# A nanobody against a HigA family antidote protein

Target, a bacterial addiction module antidote protein of the HigA family: MSKQPKNPFHPGEMLLEEFLEPKGMTQAEFARQLGWTKARLNELIRGKRGITAESALDLADALGTSPKLWMNLQATYDLDRAISARNVA

Starting nanobody, numbered sequentially along the chain: EVQLVESGGGLVQPGGSLTLSCAASGFTFSSSFMAWYRQAPGKKRELVAYIFSSGYTSYMDSVKGRFTISRDNAKNSVYLQMNSLRAEDTAVYYCAKIALSDDPGYYGPYYYWGQGTLVTVSS

Predicted complex (target, then binder):
Amino acid sequence: MSKQPKNPFHPGEMLLEEFLEPKGMTQAEFARQLGWTKARLNELIRGKRGITAESALDLADALGTSPKLWMNLQATYDLDRAISARNVA
Amino acid sequence: EVQLVESGGGLVQPGGSLTLSCAASGFTFSSSFMAWYRQAPGKKRELVAYIFSSGYTSYMDSVKGRFTISRDNAKNSVYLQMNSLRAEDTAVYYCAKIALSDDPGYYGPYYYWGQGTLVTVSS
Repeated sequence: MSKQPKNPFHPGEMLLEEFLEPKGMTQAEFARQLGWTKARLNELIRGKRGITAESALDLADALGTSPKLWMNLQATYDLDRAISARNVA
Repeated sequence: EVQLVESGGGLVQPGGSLTLSCAASGFTFSSSFMAWYRQAPGKKRELVAYIFSSGYTSYMDSVKGRFTISRDNAKNSVYLQMNSLRAEDTAVYYCAKIALSDDPGYYGPYYYWGQGTLVTVSS
């Protein structure tokens, strides 16, 4: 299937590689902590689902960050994708 | 203060290899998100490779399979092994620390840059 561009920081990559993996936390454990399905969390990590304001609040509570951190990561990612889409056409 | 010092650049023939090093100080390196960027004459600075604090790596398509980013947390260093070098790899290579800013009024990643090390690939 089509691959995402390798340039932008994907918020799901940041969640997995900067927050979960360093603490040894599995996706299944974290989904349970959030009250999300494993599928929902996996979709976010894989870039199939964006971070909404509600998701940002949940992540912030679970990880001890501000929700704005997650909103900023999503906004940066969305902008990079939009720029790339305009340049490909 | 954050300091990043690159080394290892030089002149190399096409098909050759170089290893770049970046010595880091002034921050907790083991929990840092690090990258290599490069800037060719007359071009914008472009991403080459990332390495997350987890050790997971990502590469731009143009260098995938030829370059390897790695880190040594005990030495506060990040490396770029460059193999099968081509003329288009000629550039100043920059080590970067990418901070996740949570400060009011700032959005997106915040970059700290080294001074750069020149790599010239020429016959």

All structures and binding outcomes here were computed predictions, and none was checked by experiment.

## The CDR2 edge and the hydrophobic patch

The Ser53Tyr replacement in CDR2 weakened predicted binding, and the starting design remained the baseline. Ser53 had hydrogen-bonded to target Glu18 through both its backbone and its side chain. The variant could not be placed reliably, but a bulky ring probably suited this close polar contact poorly.

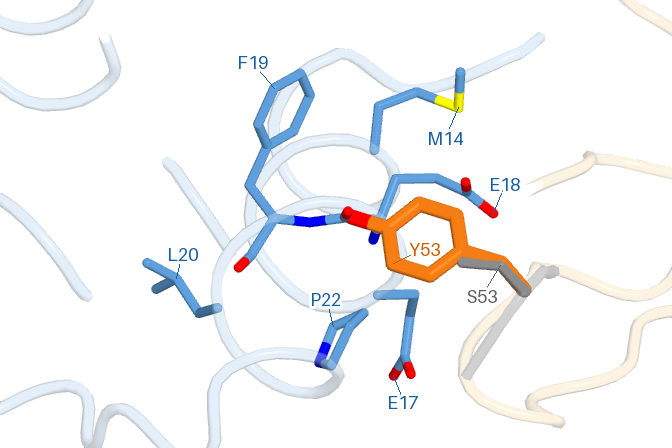
Ser53Tyr laid onto the earlier pose near target Glu17, Glu18 and Pro22, with the old side chain gray, the new one orange and target residues blue. Throughout, dashed lines are the polar contacts of just the one model drawn; some don't hold up in repeat predictions, and the text doesn't count them.

Ser58His in CDR2 and Pro109Leu in CDR3 together strengthened predicted binding, giving a new baseline. Leu109 kept proline's contact with target Phe9 and also reached Leu73, plausibly covering more hydrophobic surface. His58 only grazed target Glu13, where serine had made no steady contact. This variant alone could not separate their effects.

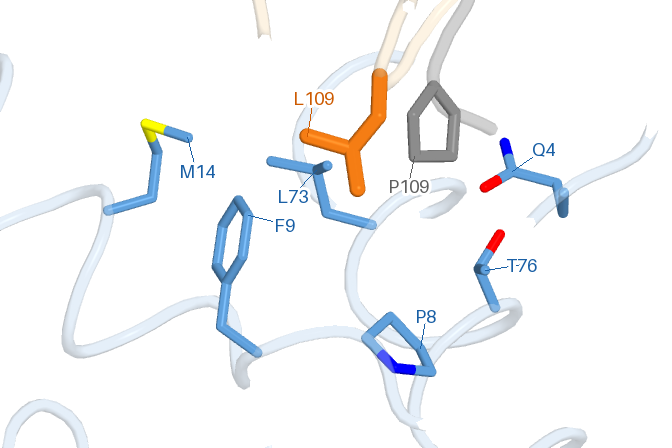
Pro109Leu beside target Phe9, Met14 and Leu73.

With Gly108Ile in CDR3, predicted binding was weaker. Glycine had only brushed target Leu69 and Leu73, whereas isoleucine rested against Asn72 and Leu73. The added contact did not explain the loss; the loop may have needed glycine's backbone freedom.

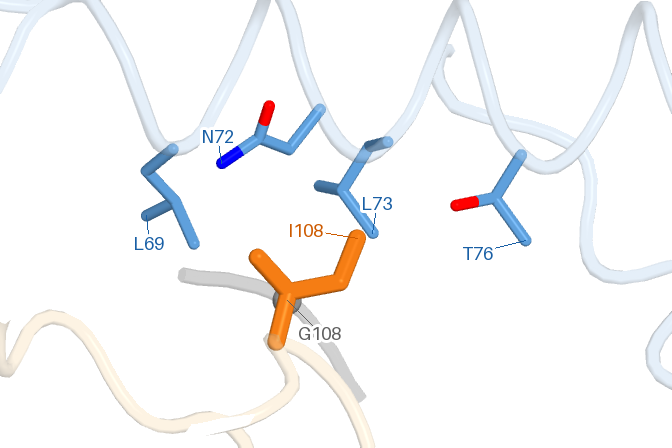
Gly108Ile beside target Leu69, Asn72 and Leu73.

Tyr56Asn in CDR2 left predicted binding about the same and was not kept. Both side chains lay against target Glu17, and asparagine added a hydrogen bond to it. That bond may simply have offset the loss of the ring's broader surface.

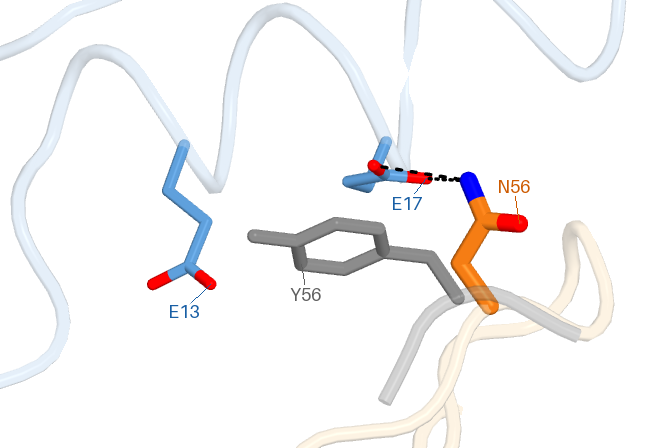
Tyr56Asn near target Glu13 and Glu17.

The reversal Leu109Pro made predicted binding far weaker. Leucine had touched target Phe9 and Leu73, and without it no dependable pose emerged. Because His58 was still present, this pointed to Leu109 as the likely source of the earlier gain.

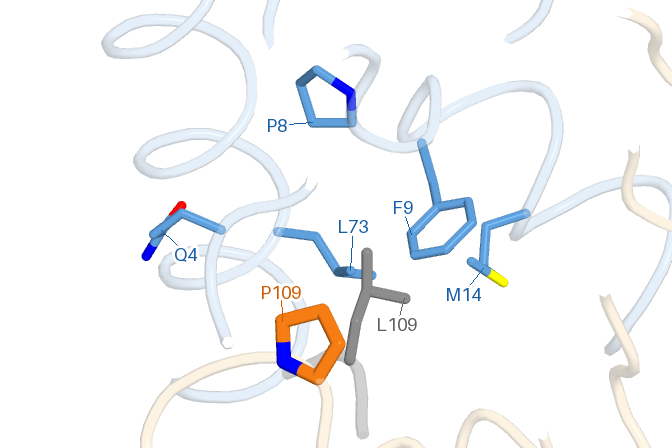
Leu109Pro beside target Phe9, Met14 and Leu73.

## CDR3 and the surface around target Phe9 and Glu18

Predicted binding grew stronger with Leu100Ile in CDR3, which joined the baseline. Isoleucine kept the contacts with target Met14, Phe19 and Leu69 but exchanged Leu73 for Glu18, while binder Asp102 gained a contact with target Thr65. The two side chains are equal in size and both hydrophobic, so branching nearer the backbone presumably gave a better fit.

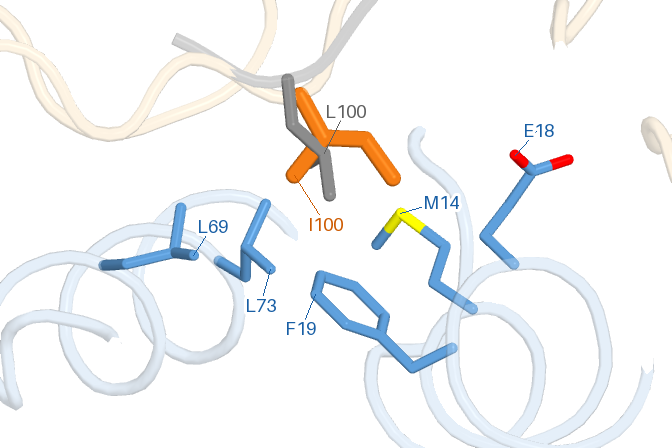
Leu100Ile among target Met14, Glu18, Phe19, Leu69 and Leu73.

Tyr106Gly, also in CDR3, gave weaker predicted binding. Tyrosine's faint contact with target Gln4 disappeared, and binder Phe33 lost contact with target Met14. Since the ring had touched so little, its role may have been to support the loop, which glycine would make more flexible.

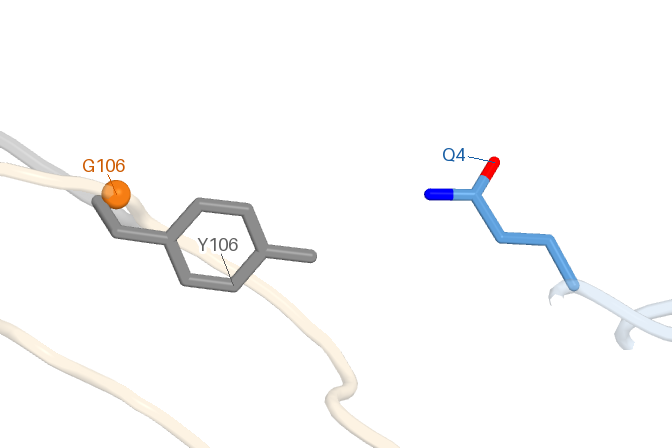
Tyr106Gly near target Gln4.

A variant combining Tyr50Trp in CDR2 with Ser101Val in CDR3 showed stronger predicted binding and became the baseline. Trp50 stayed against target Phe9 but gave up tyrosine's contact and hydrogen bond with Glu13. Val101, like serine, only skimmed target Leu69. Binder Ser54 gained a backbone-to-backbone hydrogen bond with target Glu17, while binder Phe33 and Phe52 lost contact with target Met14. These mixed changes did not reveal which replacement helped.

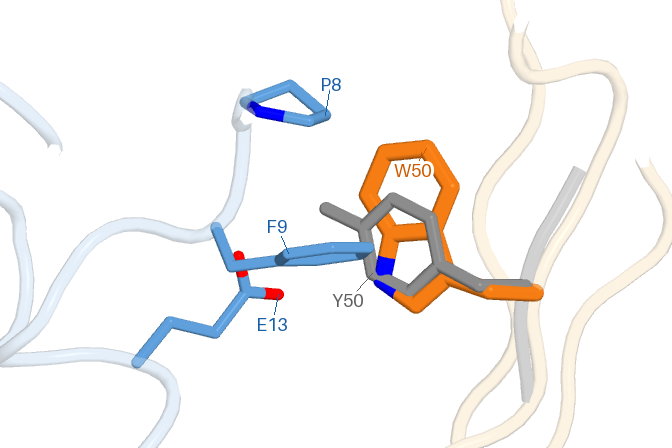
Tyr50Trp beside target Pro8, Phe9 and Glu13.

Pairing Phe33Arg in CDR1 with Ser53Tyr left predicted binding far weaker. Arg33 formed a salt bridge with target Glu18 and touched Met14, but lost the aromatic contact with Phe9. Tyr53 met target Pro22 in place of serine's hydrogen bonds to Glu18. Binder Phe52 also lost target Glu18, and binder Ser54 lost its hydrogen bonds to target Glu17. The salt bridge apparently could not make up for the disrupted network.

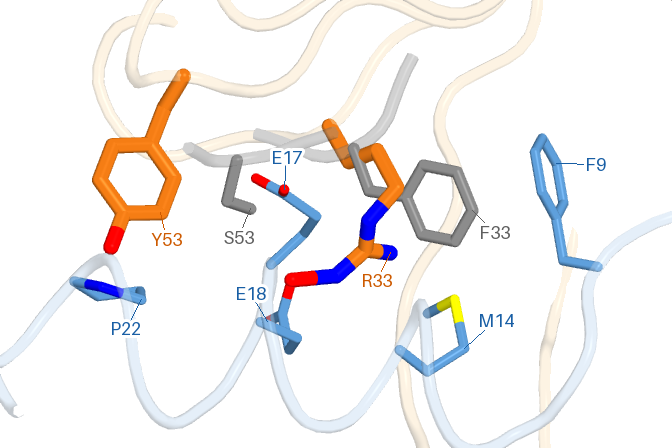
Phe33Arg and Ser53Tyr near target Phe9, Met14, Glu17, Glu18 and Pro22.

## The CDR3 contacts around target Ser66 and Leu69

Trp50Ile together with Tyr107Ser in CDR3 weakened predicted binding. Ile50 still touched target Phe9, although binder Leu47 no longer did. Ser107 kept the backbone hydrogen bond to target Asn72 and the contact with Leu69, but lost the ring's packing against Ser66, Lys68 and Asn72. Binder Ser54 also lost its backbone bond to target Glu17. Shrinking either aromatic side chain could have loosened the fit.

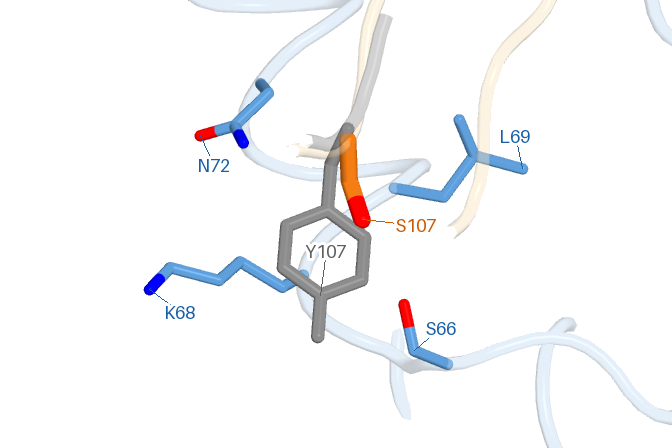
Tyr107Ser beside target Ser66, Lys68, Leu69 and Asn72.

Predicted binding was far weaker after Asp102His in CDR3. Aspartate had hydrogen-bonded to the backbone and side chain of target Ser66. Histidine lay against target Phe19 and Thr65 without those bonds, and binder Tyr107 lost its packing against target Asn72. A compact carboxylate can accept bonds from a backbone amide and a hydroxyl at once, which the ring probably could not reproduce.

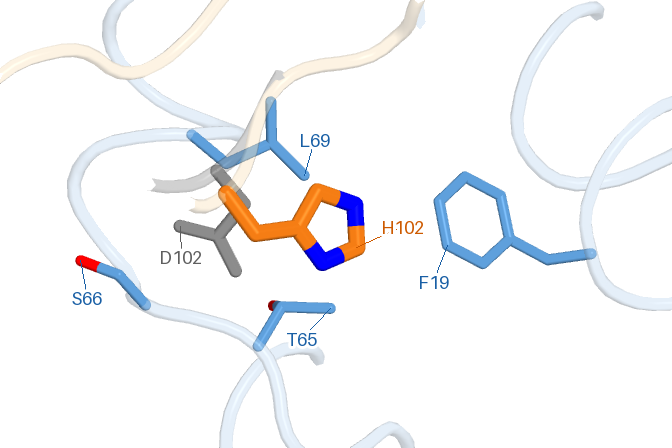
Asp102His among target Phe19, Thr65, Ser66 and Leu69.

The CDR3 replacements Ile100Tyr and Tyr111Asp made predicted binding much weaker, and no reliable pose was found. Ile100 had sat against target Glu18, Phe19 and Leu69, and Tyr111 against target Gln4 and Pro5. Tyrosine may have crowded the former site, or aspartate may have brought an unsuitable charge to the latter.

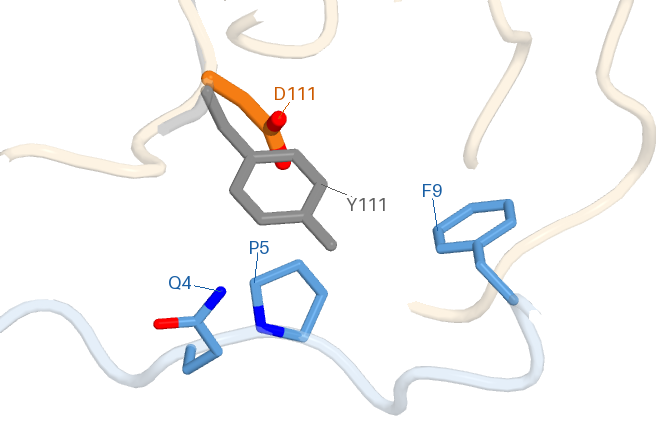
Tyr111Asp laid onto the earlier pose near target Gln4, Pro5 and Phe9.

## The aromatic contacts across the loops

Combining Phe33Asn with His58Tyr greatly weakened predicted binding. Phe33 had contacted target Phe9 and Glu18, while His58 had scarcely reached target Glu13. Losing the phenyl ring seemed the likelier cause, but the variant's pose was uncertain and neither replacement was tried alone.

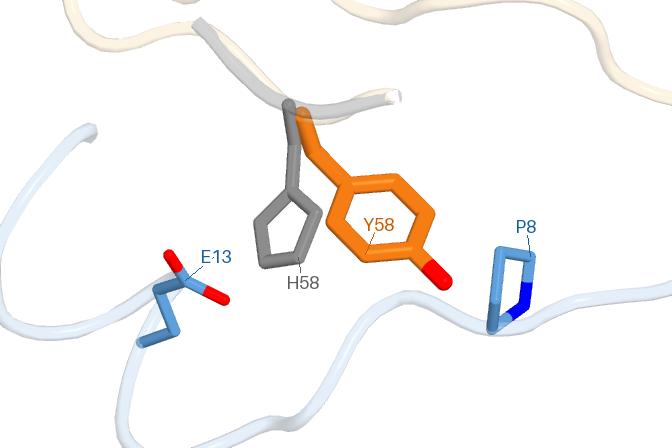
His58Tyr laid onto the earlier pose near target Pro8 and Glu13.

With Tyr111Leu, predicted binding was essentially unchanged, and the baseline kept tyrosine. Leucine lost the contacts with target Gln4 and Pro5, and binder framework residues Tyr37 and Trp113 also parted from target Pro5. Binder Phe33 regained target Met14. Either that compensated, or the target's N-terminal stretch contributed little.

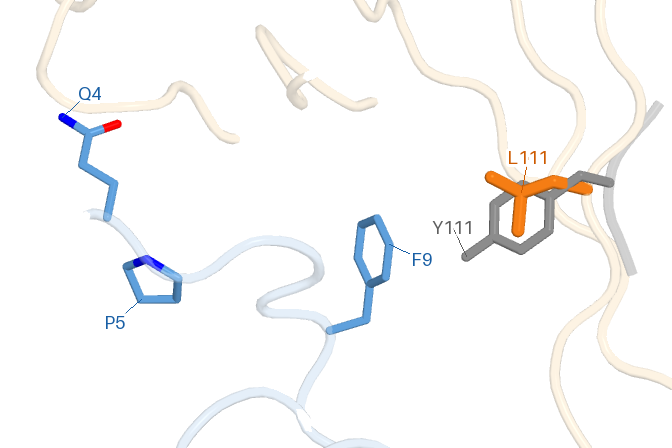
Tyr111Leu near target Gln4, Pro5 and Phe9.

Phe52His in CDR2 plus Tyr107Asp produced far weaker predicted binding and a shifted pose. His52 hydrogen-bonded to target Glu13 and Glu17 but lost phenylalanine's contact with Glu18. Asp107 traded all of tyrosine's contacts for a backbone hydrogen bond to target Thr76. Binder Ser53 lost its bonds to target Glu18, and binder Ser54 its backbone bond to target Glu17. The new polar contacts seemed a poor substitute for the aromatic packing.

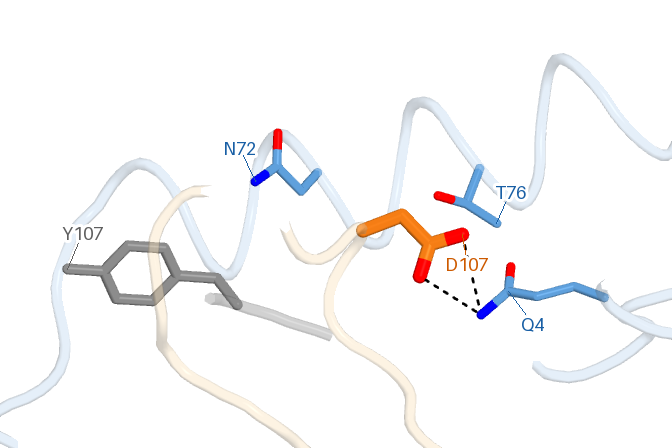
Tyr107Asp near target Gln4, Asn72 and Thr76, with the old binder laid onto the new pose.

The reversal Trp50Tyr left predicted binding about level, so tryptophan stayed. Tyrosine kept the contact with target Phe9 and recovered its hydrogen bond to Glu13. Binder Phe33 and Phe52 regained target Met14, while binder Ser54 lost its backbone bond to target Glu17. Either ring appeared adequate, suggesting that Val101 had contributed to the earlier gain, although its contacts did not show how.

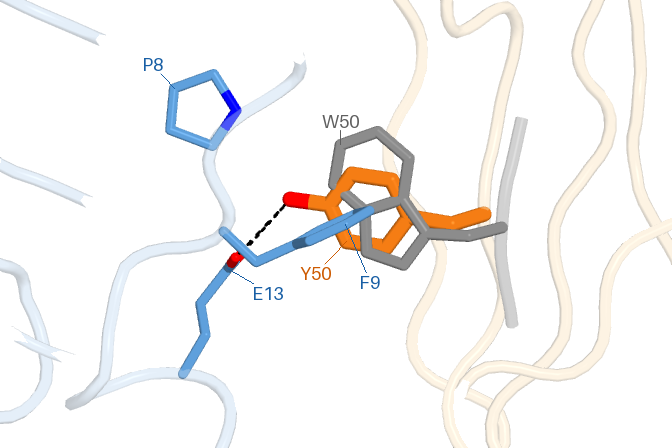
Trp50Tyr beside target Pro8, Phe9 and Glu13.

## The whole interface

The best design carried Tyr50Trp, Ser58His, Leu100Ile, Ser101Val and Pro109Leu. Its predicted binding was far stronger than that of the starting design, and its interface was modelled with moderate confidence.

Final nanobody: EVQLVESGGGLVQPGGSLTLSCAASGFTFSSSFMAWYRQAPGKKRELVAWIFSSGYTHYMDSVKGRFTISRDNAKNSVYLQMNSLRAEDTAVYYCAKIAIVDDPGYYGLYYYWGQGTLVTVSS

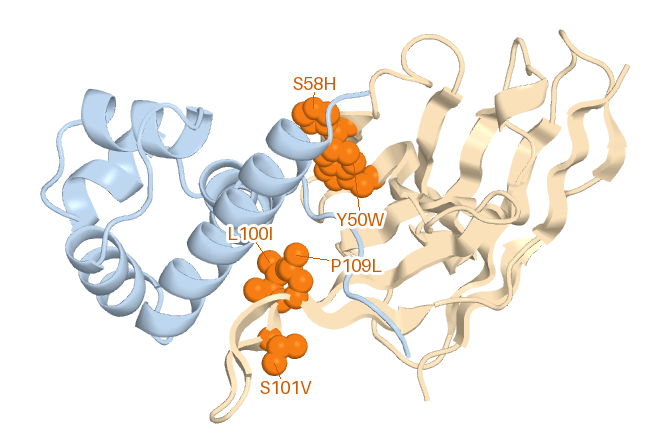
The final complex, with the target pale blue, the binder pale orange and side chains that differ from the start as orange spheres.

The predictions favored hydrophobic cover over target Phe9, Met14, Phe19, Leu69 and Leu73. On the binder, that meant leucine over proline at 109, isoleucine over leucine at 100, and either tryptophan or tyrosine at 50. Binder Phe33, Phe52 and Tyr107 also appeared worth keeping, as did Val101, though each was changed only alongside another residue.

They also favored small, well-placed polar side chains: binder Asp102 bonding to target Ser66, and binder Ser53 and Ser54 bonding to target Glu18 and Glu17, respectively. Binder positions 56 and 111 were more forgiving, accepting asparagine and leucine, respectively.

The changes to avoid, by these predictions, were bulky side chains at binder positions 53, 102 and 108, glycine at 106, and trading the central aromatic rings for polar or charged groups, even when that created a hydrogen bond or salt bridge.